Mutations in an antibody Fv designed against an AraC effector-binding domain-containing protein

Target sequence: MPRISDIAIIEVPEQATAVIKTTTRVQDLPLLIGQSYSAIAAYLKKHDAWMTDIPFAAYHNMDMQNLQVEIGFPVAKALPAHETIQAGSIPAGKIAFCMYLGPYQQVEPVYKEMMRWIEDNGYAIAGPAYEYYYNGPGFPEEQFLTRIVFPVQKK

Starting Fv: VH: QVQLVQSGAEVKKPGASVKVSCKASGYSFHISSFNWVRQAPRQGLEWMGMIDPISDTARYAQKFKDRVTMTRDTSTSTVYMELSSLRSEDTAVYYCARTVLYALSFRHAEYWGQGTLVTVSS VL: DIVMTQTPLSLSVTPGQPASISCRSSESLDKNYGNTLLYWYLHKPGQPPQLLIYLASYRASGVPDRFSGSGSGTDFTLKISRVEAEDVGVYYCMQGFSSDPTFGGGTKVEIK

Backbone model:
């Protein structure tokens, strides 16, 4: 059920991204993510650019009816803005991460474990959560693989 | 265990205000949303509004929009609900309810405070 | 606001027997990818409400498997396969689909 890796802290460099930043209702999020990834993928192809990691979403607030989301791909270097697509970055620093296998609707216990672990190990969460999606619709929900990432700072 | 501890019962006169506090324990205050829900005597549950303490934004039910303010103090992990221009109809038990939300979890009002009785009488 | 209508208003159950509670919404609560924003709570006197079911059919942590939720669109059901003494209280459905969540009127469950 759930977490299929240890929780680990690593140091990462700043990562350039190509992103769409917008607000959505949580019930509309699956459609928005799919449309955003298609648009960004076409944009990357047009610029002879390549993703350097799997796609992600970052969640900047906790209001499910006005959820502020950042949807995108890691890229090698900043690219020009185009329509709703803009250059972004994932800050350098320490992150805590683990792997979740299962339906998105049942992810909360892993988040609770991570947050408890982070606090117990003397860290504080320092930014929005990032979810990186290895796969998605088209697979059985029990096989969805997600990397969950929190920026952290030593307390 | 996530716990929410609310301030004690209050007796108020019509026209006064009340401010109820809700102190959160546990690891996740800054990634929680907090809802305020009340129950008048012999009535059902009624949502009043919510606050997202990390973004410091609140949304209010239309019925209460002009009389309610929800705030937070991140240093004490506490959220507040203040209801003004009290009426006898505002006599109720007021609950805070916390959701620790990430992404597609879709949970709502998962952890509840013990409730705060507010009695409005002349 | 989305109106949530529960039936029955009260239910008296012999211990060990099943119970079924219906909830109907004035608008569909469905969206793409099966994210049905429908929730069930149990409110016992002297205790805060307790989340039982989220997204119409998922049991919250610690909720016994004798509780199950089902339904889609506008019609939802909570079932208790074998009612026990600790299941007494008022059950509420709630929609989280609109910006202002609304609760059903409640169904009181008691043991006869």
């Amino acid at each position: 059920m759930p977490r299929i890796s240890d929780i680990a802290i690593i140091e990462v460099p700043e990562q350039a991204t190509a992103v769409i930043k917008t607000t959505t209702r949580v019930q509309d999020l699956p459609l928005l993510i799919g449309q955003s990834y298609s648009a960004i993928a076409a944009y990357l192809k047009k610029h002879d650019a390549w993703m350097t990691d799997i796609p992600f979403a970052a969640y900047h607030n906790m209001d499910m009816q006005n959820l502020q989301v950042e949807i995108g791909f890691p890229v090698a270097k900043a690219l020009p803005a185009h329509e709703t697509i803009q250059a972004g970055s994932i800050p350098a620093g320490k992150i805590a991460f683990c792997m979740y296998l299962g339906p998105y609707q049942q992810v909360e216990p892993v988040y609770k474990e991570m947050m408890r672990w982070i606090e117990d190990n003397g860290y504080a969460i320092a930014g929005p959560a990032y979810e990186y999606y290895y796969n998605g619709p088209g697979f059985p929900e029990e096989q969805f693989l997600t990397r969950i990432v929190f920026p952290v700072q030593k307390k | 265990q996530v716990q929410l501890v609310q301030s004690g019962a209050e007796v108020k006169k019509p026209g006064a205000s009340v401010k109820v506090s809700c102190k959160a324990s546990g690891y996740s205050f800054h990634i929680s949303s907090f809802n305020w829900v009340r129950q008048a005597p012999r009535q059902g549950l009624e949502w009043m509004g919510m606050i997202d303490p990390i973004s410091d934004t609140a949304r209010y039910a239309q019925k209460f929009k002009d009389r309610v303010t929800m705030t937070r103090d991140t240093s004490t992990s506490t959220v507040y609900m203040e209801l003004s221009s009290l009426r006898s109809e505002d006599t109720a038990v007021y609950y805070c309810a916390r959701t620790v939300l990430y992404a597609l979890s879709f949970r709502h009002a998962e952890y509840w405070g013990q409730g705060t009785l507010v009695t409005v009488s002349s | 606001d989305i109106v949530m209508t529960q039936t029955p208003l009260s239910l008296s159950v012999t211990p060990g027997q099943p119970a079924s509670i219906s909830c109907r919404s004035s608008e569909s609560l469905d969206k793409n990818y099966g994210n049905t924003l429908l929730y069930w709570y149990l409110h016992k006197p002297g205790q805060p409400p307790q989340l039982l079911i989220y997204l119409a059919s998922y049991r919250a942590s610690g909720v016994p498997d004798r509780f199950s939720g089902s339904g889609s669109g506008t019609d939802f059901t909570l079932k208790i396969s074998r009612v026990e003494a600790e299941d007494v209280g008022v059950y509420y459905c709630m929609q989280g689909f609109s910006s202002d969540p609304t609760f059903g009127g409640g169904t009181k469950v008691e043991i006869k």

The site on this AraC effector-binding domain-containing protein included the loop from His60 to Asn66, a helical stretch around Gln27, and the loop and helix running from Tyr104 past Met115. Numbering is sequential along each chain and follows no antibody scheme. All structures, and all gains and losses described here, were computed rather than measured.

The first mutant combined heavy-chain Ser32Ala and Thr57Asn. Ser32 had grazed target Met62, while Thr57 had no lasting contact. The predicted effect was strongly negative, and no reliable binding pose emerged. Such sparse contacts did not explain the loss.

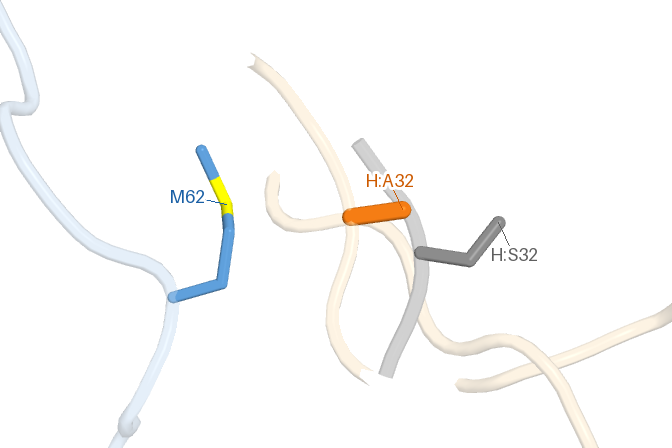
Heavy-chain Ser32Ala beside target Met62, with the old side chain gray, the new one orange and the target blue. Only one of the repeated predictions is pictured each time, with dashes for its possible hydrogen bonds; only those that persist from model to model count as bonds in the text.

Again from the starting design came heavy-chain His30Thr and Phe34Met with light-chain Phe97His. His30 had rested on target Ile125, Phe34 had no steady partner, and Phe97 had lain against target Gln27. The modelled interface deteriorated. Neither new heavy-chain residue engaged the target, and His97 kept a backbone hydrogen bond to Gln27 but lost the packing. These losses may have outweighed new contacts with target His60 and Asn61.

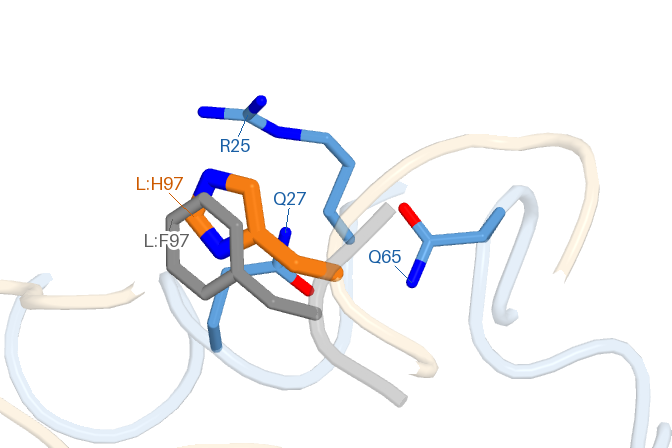
Light-chain Phe97His with target Arg25, Gln27 and Gln65.

Heavy-chain Tyr27Gln, Arg59Ile and Val100Phe followed. Tyr27 had covered target Met115, Arg116 and Glu119, Arg59 had formed a salt bridge with target Asp63, and Val100 had brushed Met115. The set was predicted to be very harmful, leaving the Fv without a dependable placement. Losing an aromatic surface and a charge pair could both have contributed.

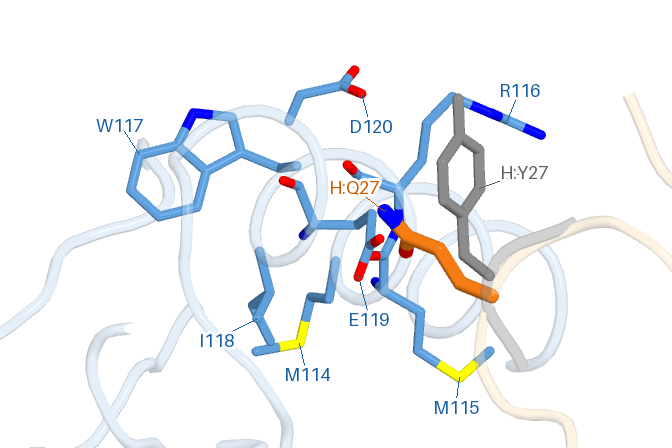
Heavy-chain Tyr27Gln, laid onto the earlier pose, with target Met115, Arg116 and Glu119.

Another mutant joined heavy-chain Ser28His and Arg59Tyr to light-chain Phe97Val. The original residues had contacted target Met115, Asp63 and Gln27, respectively. The modelled interface deteriorated sharply, with no trustworthy pose. Tyrosine's inability to form the salt bridge was one possible cause.

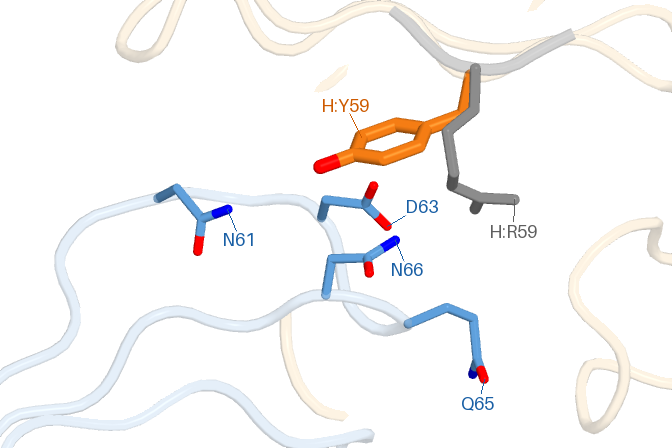
Heavy-chain Arg59Tyr, laid onto the earlier pose, with target Asn61, Asp63, Gln65 and Asn66.

Heavy-chain Ile31Tyr and Leu104Arg came next. Ile31 had touched target Met115, and Leu104 had sat against target Leu29 and Tyr104. The predicted effect was positive, and this mutant replaced the starting design as the running best. Tyr31 now met target Ile125, while Arg104 kept both neighbours and reached target Tyr133. Arginine's long hydrocarbon stem probably preserved leucine's packing while extending farther, though either mutation could have supplied the gain.

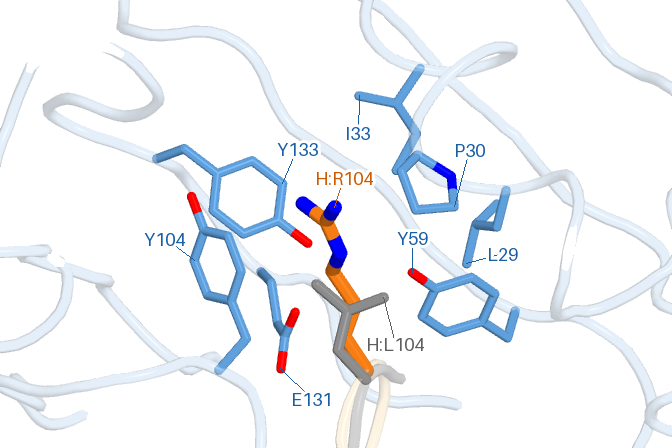
Heavy-chain Leu104Arg among target residues including Leu29, Tyr104, Glu131 and Tyr133.

That design then received heavy-chain Asp52Pro, Tyr102Leu and Phe106Leu. Asp52 had hydrogen-bonded to the backbone of target Met62, Tyr102 had contacted target Tyr111 and Met115, and Phe106 had leaned on target Val26. The combination was predicted to be severely harmful and could not be placed with confidence. Proline lacks aspartate's hydrogen-bonding side chain and may also have distorted its loop.

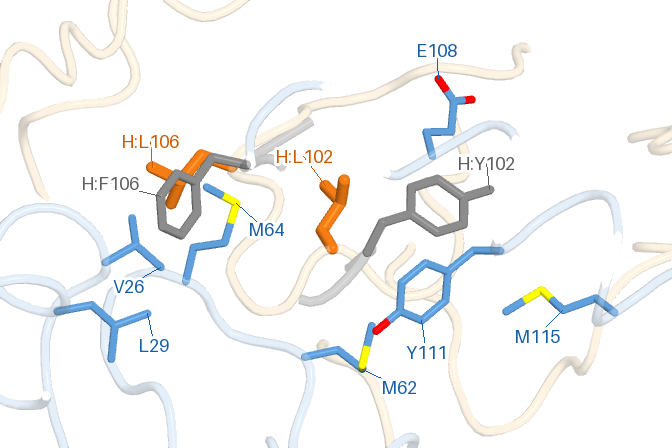
Heavy-chain Tyr102Leu and Phe106Leu, laid onto the earlier pose, with target Val26, Tyr111 and Met115.

Heavy-chain Tyr31Val and Arg104Met were tried with light-chain Ser98Leu. Tyr31 had contacted target Ile125, Arg104 had met target Leu29, Tyr104 and Tyr133, and Ser98 had skimmed target Gln65. A large negative effect was predicted, with no reliable pose. This suggested that hydrophobicity alone was insufficient at the two heavy-chain positions, although the light-chain mutation could also have been responsible.

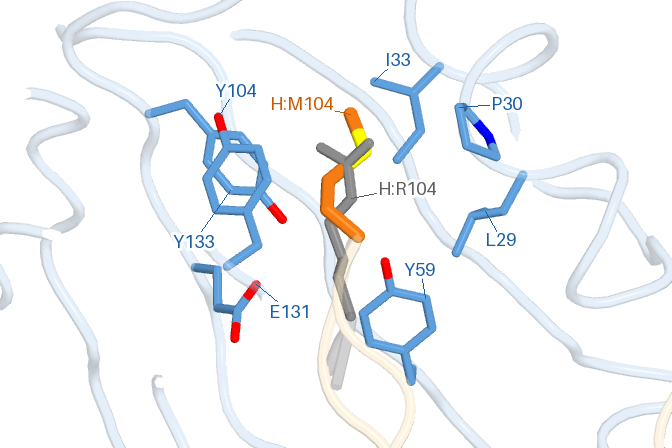
Heavy-chain Arg104Met with target Leu29, Tyr104, Glu131 and Tyr133.

The next mutant carried heavy-chain Ser32Gly with light-chain Gly96Ala and Ser99Lys. The serines had lightly touched target Met62 and Gln65, respectively, and the Gly96 backbone had hydrogen-bonded to Gln65. The modelled interface improved, and all three mutations were carried forward. Their own contacts were unchanged, but heavy-chain Tyr31 gained packing against target Met62, Met115 and Phe150. A flexible glycine next door may have let that ring settle.

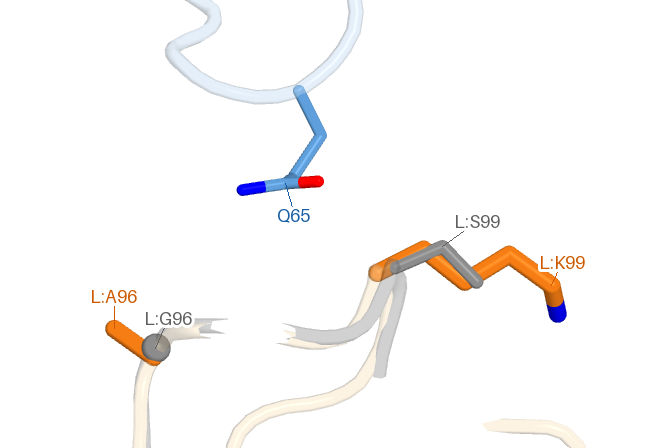
Light-chain Gly96Ala and Ser99Lys beside target Gln65.

Heavy-chain Ala109Ser was paired with light-chain Phe97His. Ala109 had no persistent contact, whereas Phe97 had rested on target Gln27. The pair was predicted to be harmful and was dropped. His97 again kept the backbone bond without the packing, and heavy-chain Tyr31 left target Ile125. The repeated pattern suggested that phenylalanine's larger, less polar ring suited Gln27 better.

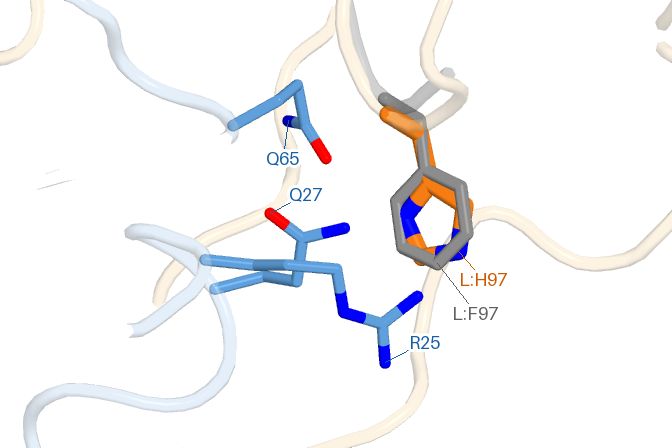
Light-chain Phe97His near target Arg25, Gln27 and Gln65.

Heavy-chain Arg59His and Glu110Tyr altered two charged residues. Arg59 had paired with target Asp63, and Glu110 with target Lys112, while also lying near the like-charged target Glu108. Here the predicted effect was negative. His59 hydrogen-bonded to target Asp63 and Asn66, and Tyr110 only grazed Glu108. The new bonds and any relief of repulsion apparently failed to repay the lost salt bridges.

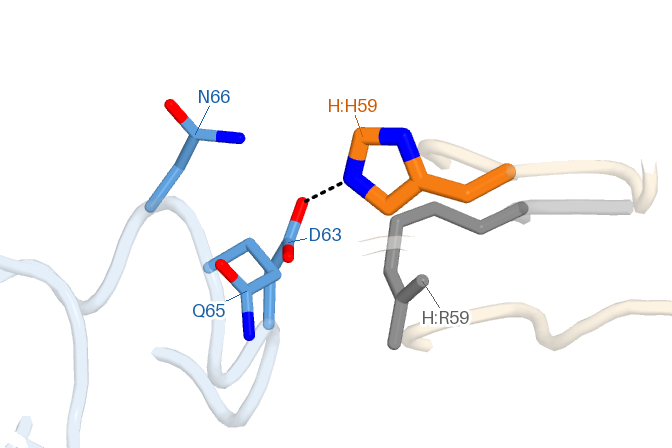
Heavy-chain Arg59His with target Asp63, Gln65 and Asn66.

Heavy-chain Ser28Thr and Gly32Ala came with light-chain Tyr58Thr. Ser28 by then had no steady contact, Gly32 had brushed target Met62, and Tyr58 had lain across target Gln105 and Gln106. The modelled interface deteriorated greatly. Thr58 scarcely reached the glutamines, light-chain Asn35 lost its hydrogen bond to Gln105, and heavy-chain Glu110 lost its salt bridge. Threonine was probably too short to replace the ring, although Ala32 may also have mattered.

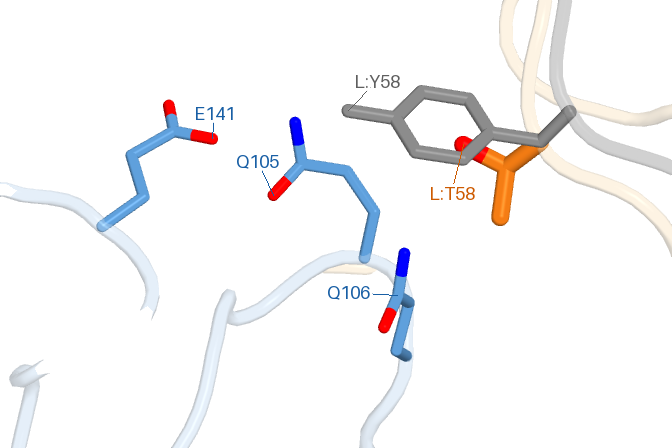
Light-chain Tyr58Thr with target Gln105, Gln106 and Glu141.

Light-chain Asn35Tyr, Tyr58Asn and Phe97His were made together. Asn35 had hydrogen-bonded to target Gln105, Tyr58 had covered that residue and target Gln106, and Phe97 had packed against target Gln27. This mutant was predicted to be very harmful. Tyr35 instead met target Gln27 and Pro30, Asn58 hardly touched Gln105, and His97 retained only the backbone bond. A looser hold around Gln105 was a plausible cause.

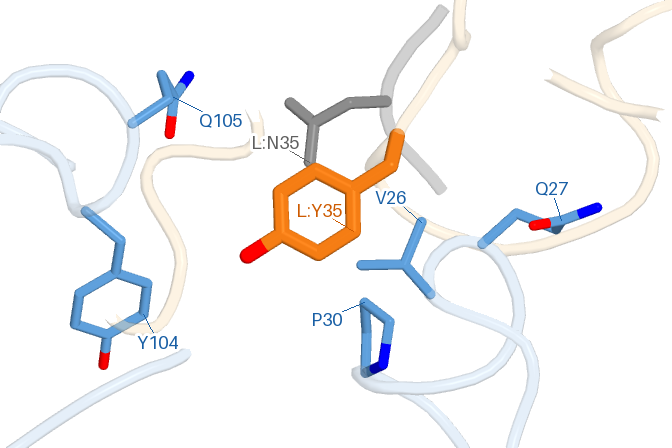
Light-chain Asn35Tyr with target Gln27, Pro30 and Gln105.

Heavy-chain Gly32Met and Arg59Tyr were combined with light-chain Tyr54Gln. Gly32 had skimmed target Met62, Arg59 had paired with target Asp63, and the framework residue Tyr54 had hydrogen-bonded to the backbone of target Gln105. The predicted effect was strongly negative, and no credible pose remained. Crowding at position 32 or the loss of either polar interaction might have accounted for it.

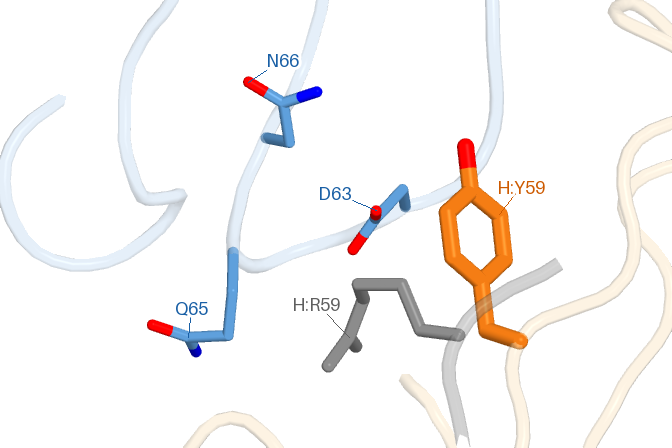
Heavy-chain Arg59Tyr with target Asp63, Gln65 and Asn66.

Heavy-chain Tyr102Val, Ala103Pro and Phe106Ala changed CDR-H3 residues that had contacted target Tyr111, Tyr59 and Val26, respectively. They were predicted to be helpful and joined the running best. Val102 still met Tyr111, Pro103 added target Met64 and Leu67, and Ala106 nearly lost Val26. Proline's ring may have filled a hydrophobic recess while stiffening the loop, but its contribution was not isolated.

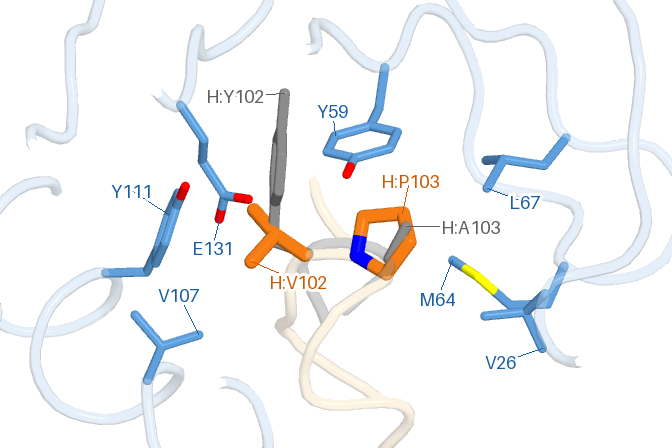
Heavy-chain Tyr102Val and Ala103Pro with target Tyr59, Met64, Leu67 and Tyr111.

This mutant was the best overall, with a modelled interface far better than the starting one. It carried heavy-chain Ile31Tyr, Ser32Gly, Tyr102Val, Ala103Pro, Leu104Arg and Phe106Ala, plus light-chain Gly96Ala and Ser99Lys.

Final Fv: VH: QVQLVQSGAEVKKPGASVKVSCKASGYSFHYGSFNWVRQAPRQGLEWMGMIDPISDTARYAQKFKDRVTMTRDTSTSTVYMELSSLRSEDTAVYYCARTVLVPRSARHAEYWGQGTLVTVSS VL: DIVMTQTPLSLSVTPGQPASISCRSSESLDKNYGNTLLYWYLHKPGQPPQLLIYLASYRASGVPDRFSGSGSGTDFTLKISRVEAEDVGVYYCMQAFSKDPTFGGGTKVEIK

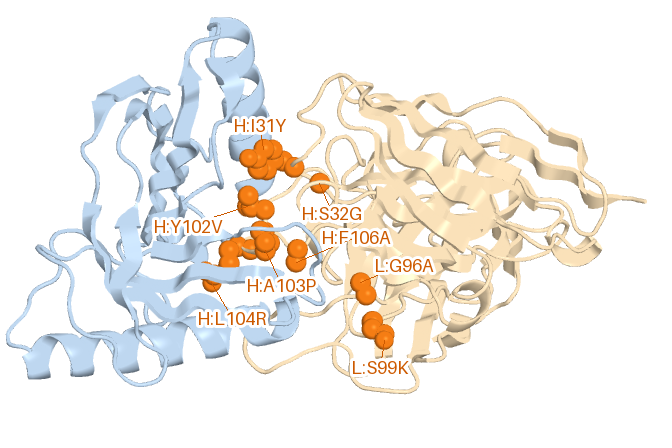
The whole final complex, with the target pale blue, the Fv pale orange and side chains that differ from the start as orange spheres.

Because mutations always came in groups, the preferences of single positions remained inferences. In the heavy chain, the predictions favored an aromatic residue at 31 against target Met115 and Ile125, glycine at 32, and proline at 103 against target Tyr59, Met64 and Leu67. They also favored a long side chain with a polar tip at 104, where arginine ended up along target Leu29, Ile33, Tyr59 and Tyr104 and hydrogen-bonded to target Tyr133. The target loop around Asp63 was best served by hydrogen bonds from heavy-chain Asp52 and the positive charge of heavy-chain Arg59. Heavy-chain positions 102 and 106 did not need aromatic rings, at least alongside Pro103.

In the light chain, the predictions favored aromatic residues against the target's glutamines: Tyr54 and Tyr58 around Gln105 and Gln106, and Phe97 on Gln27. The combinations to avoid were those that shrank these rings, removed the charge at heavy-chain 59, or put alanine or methionine at heavy-chain 32.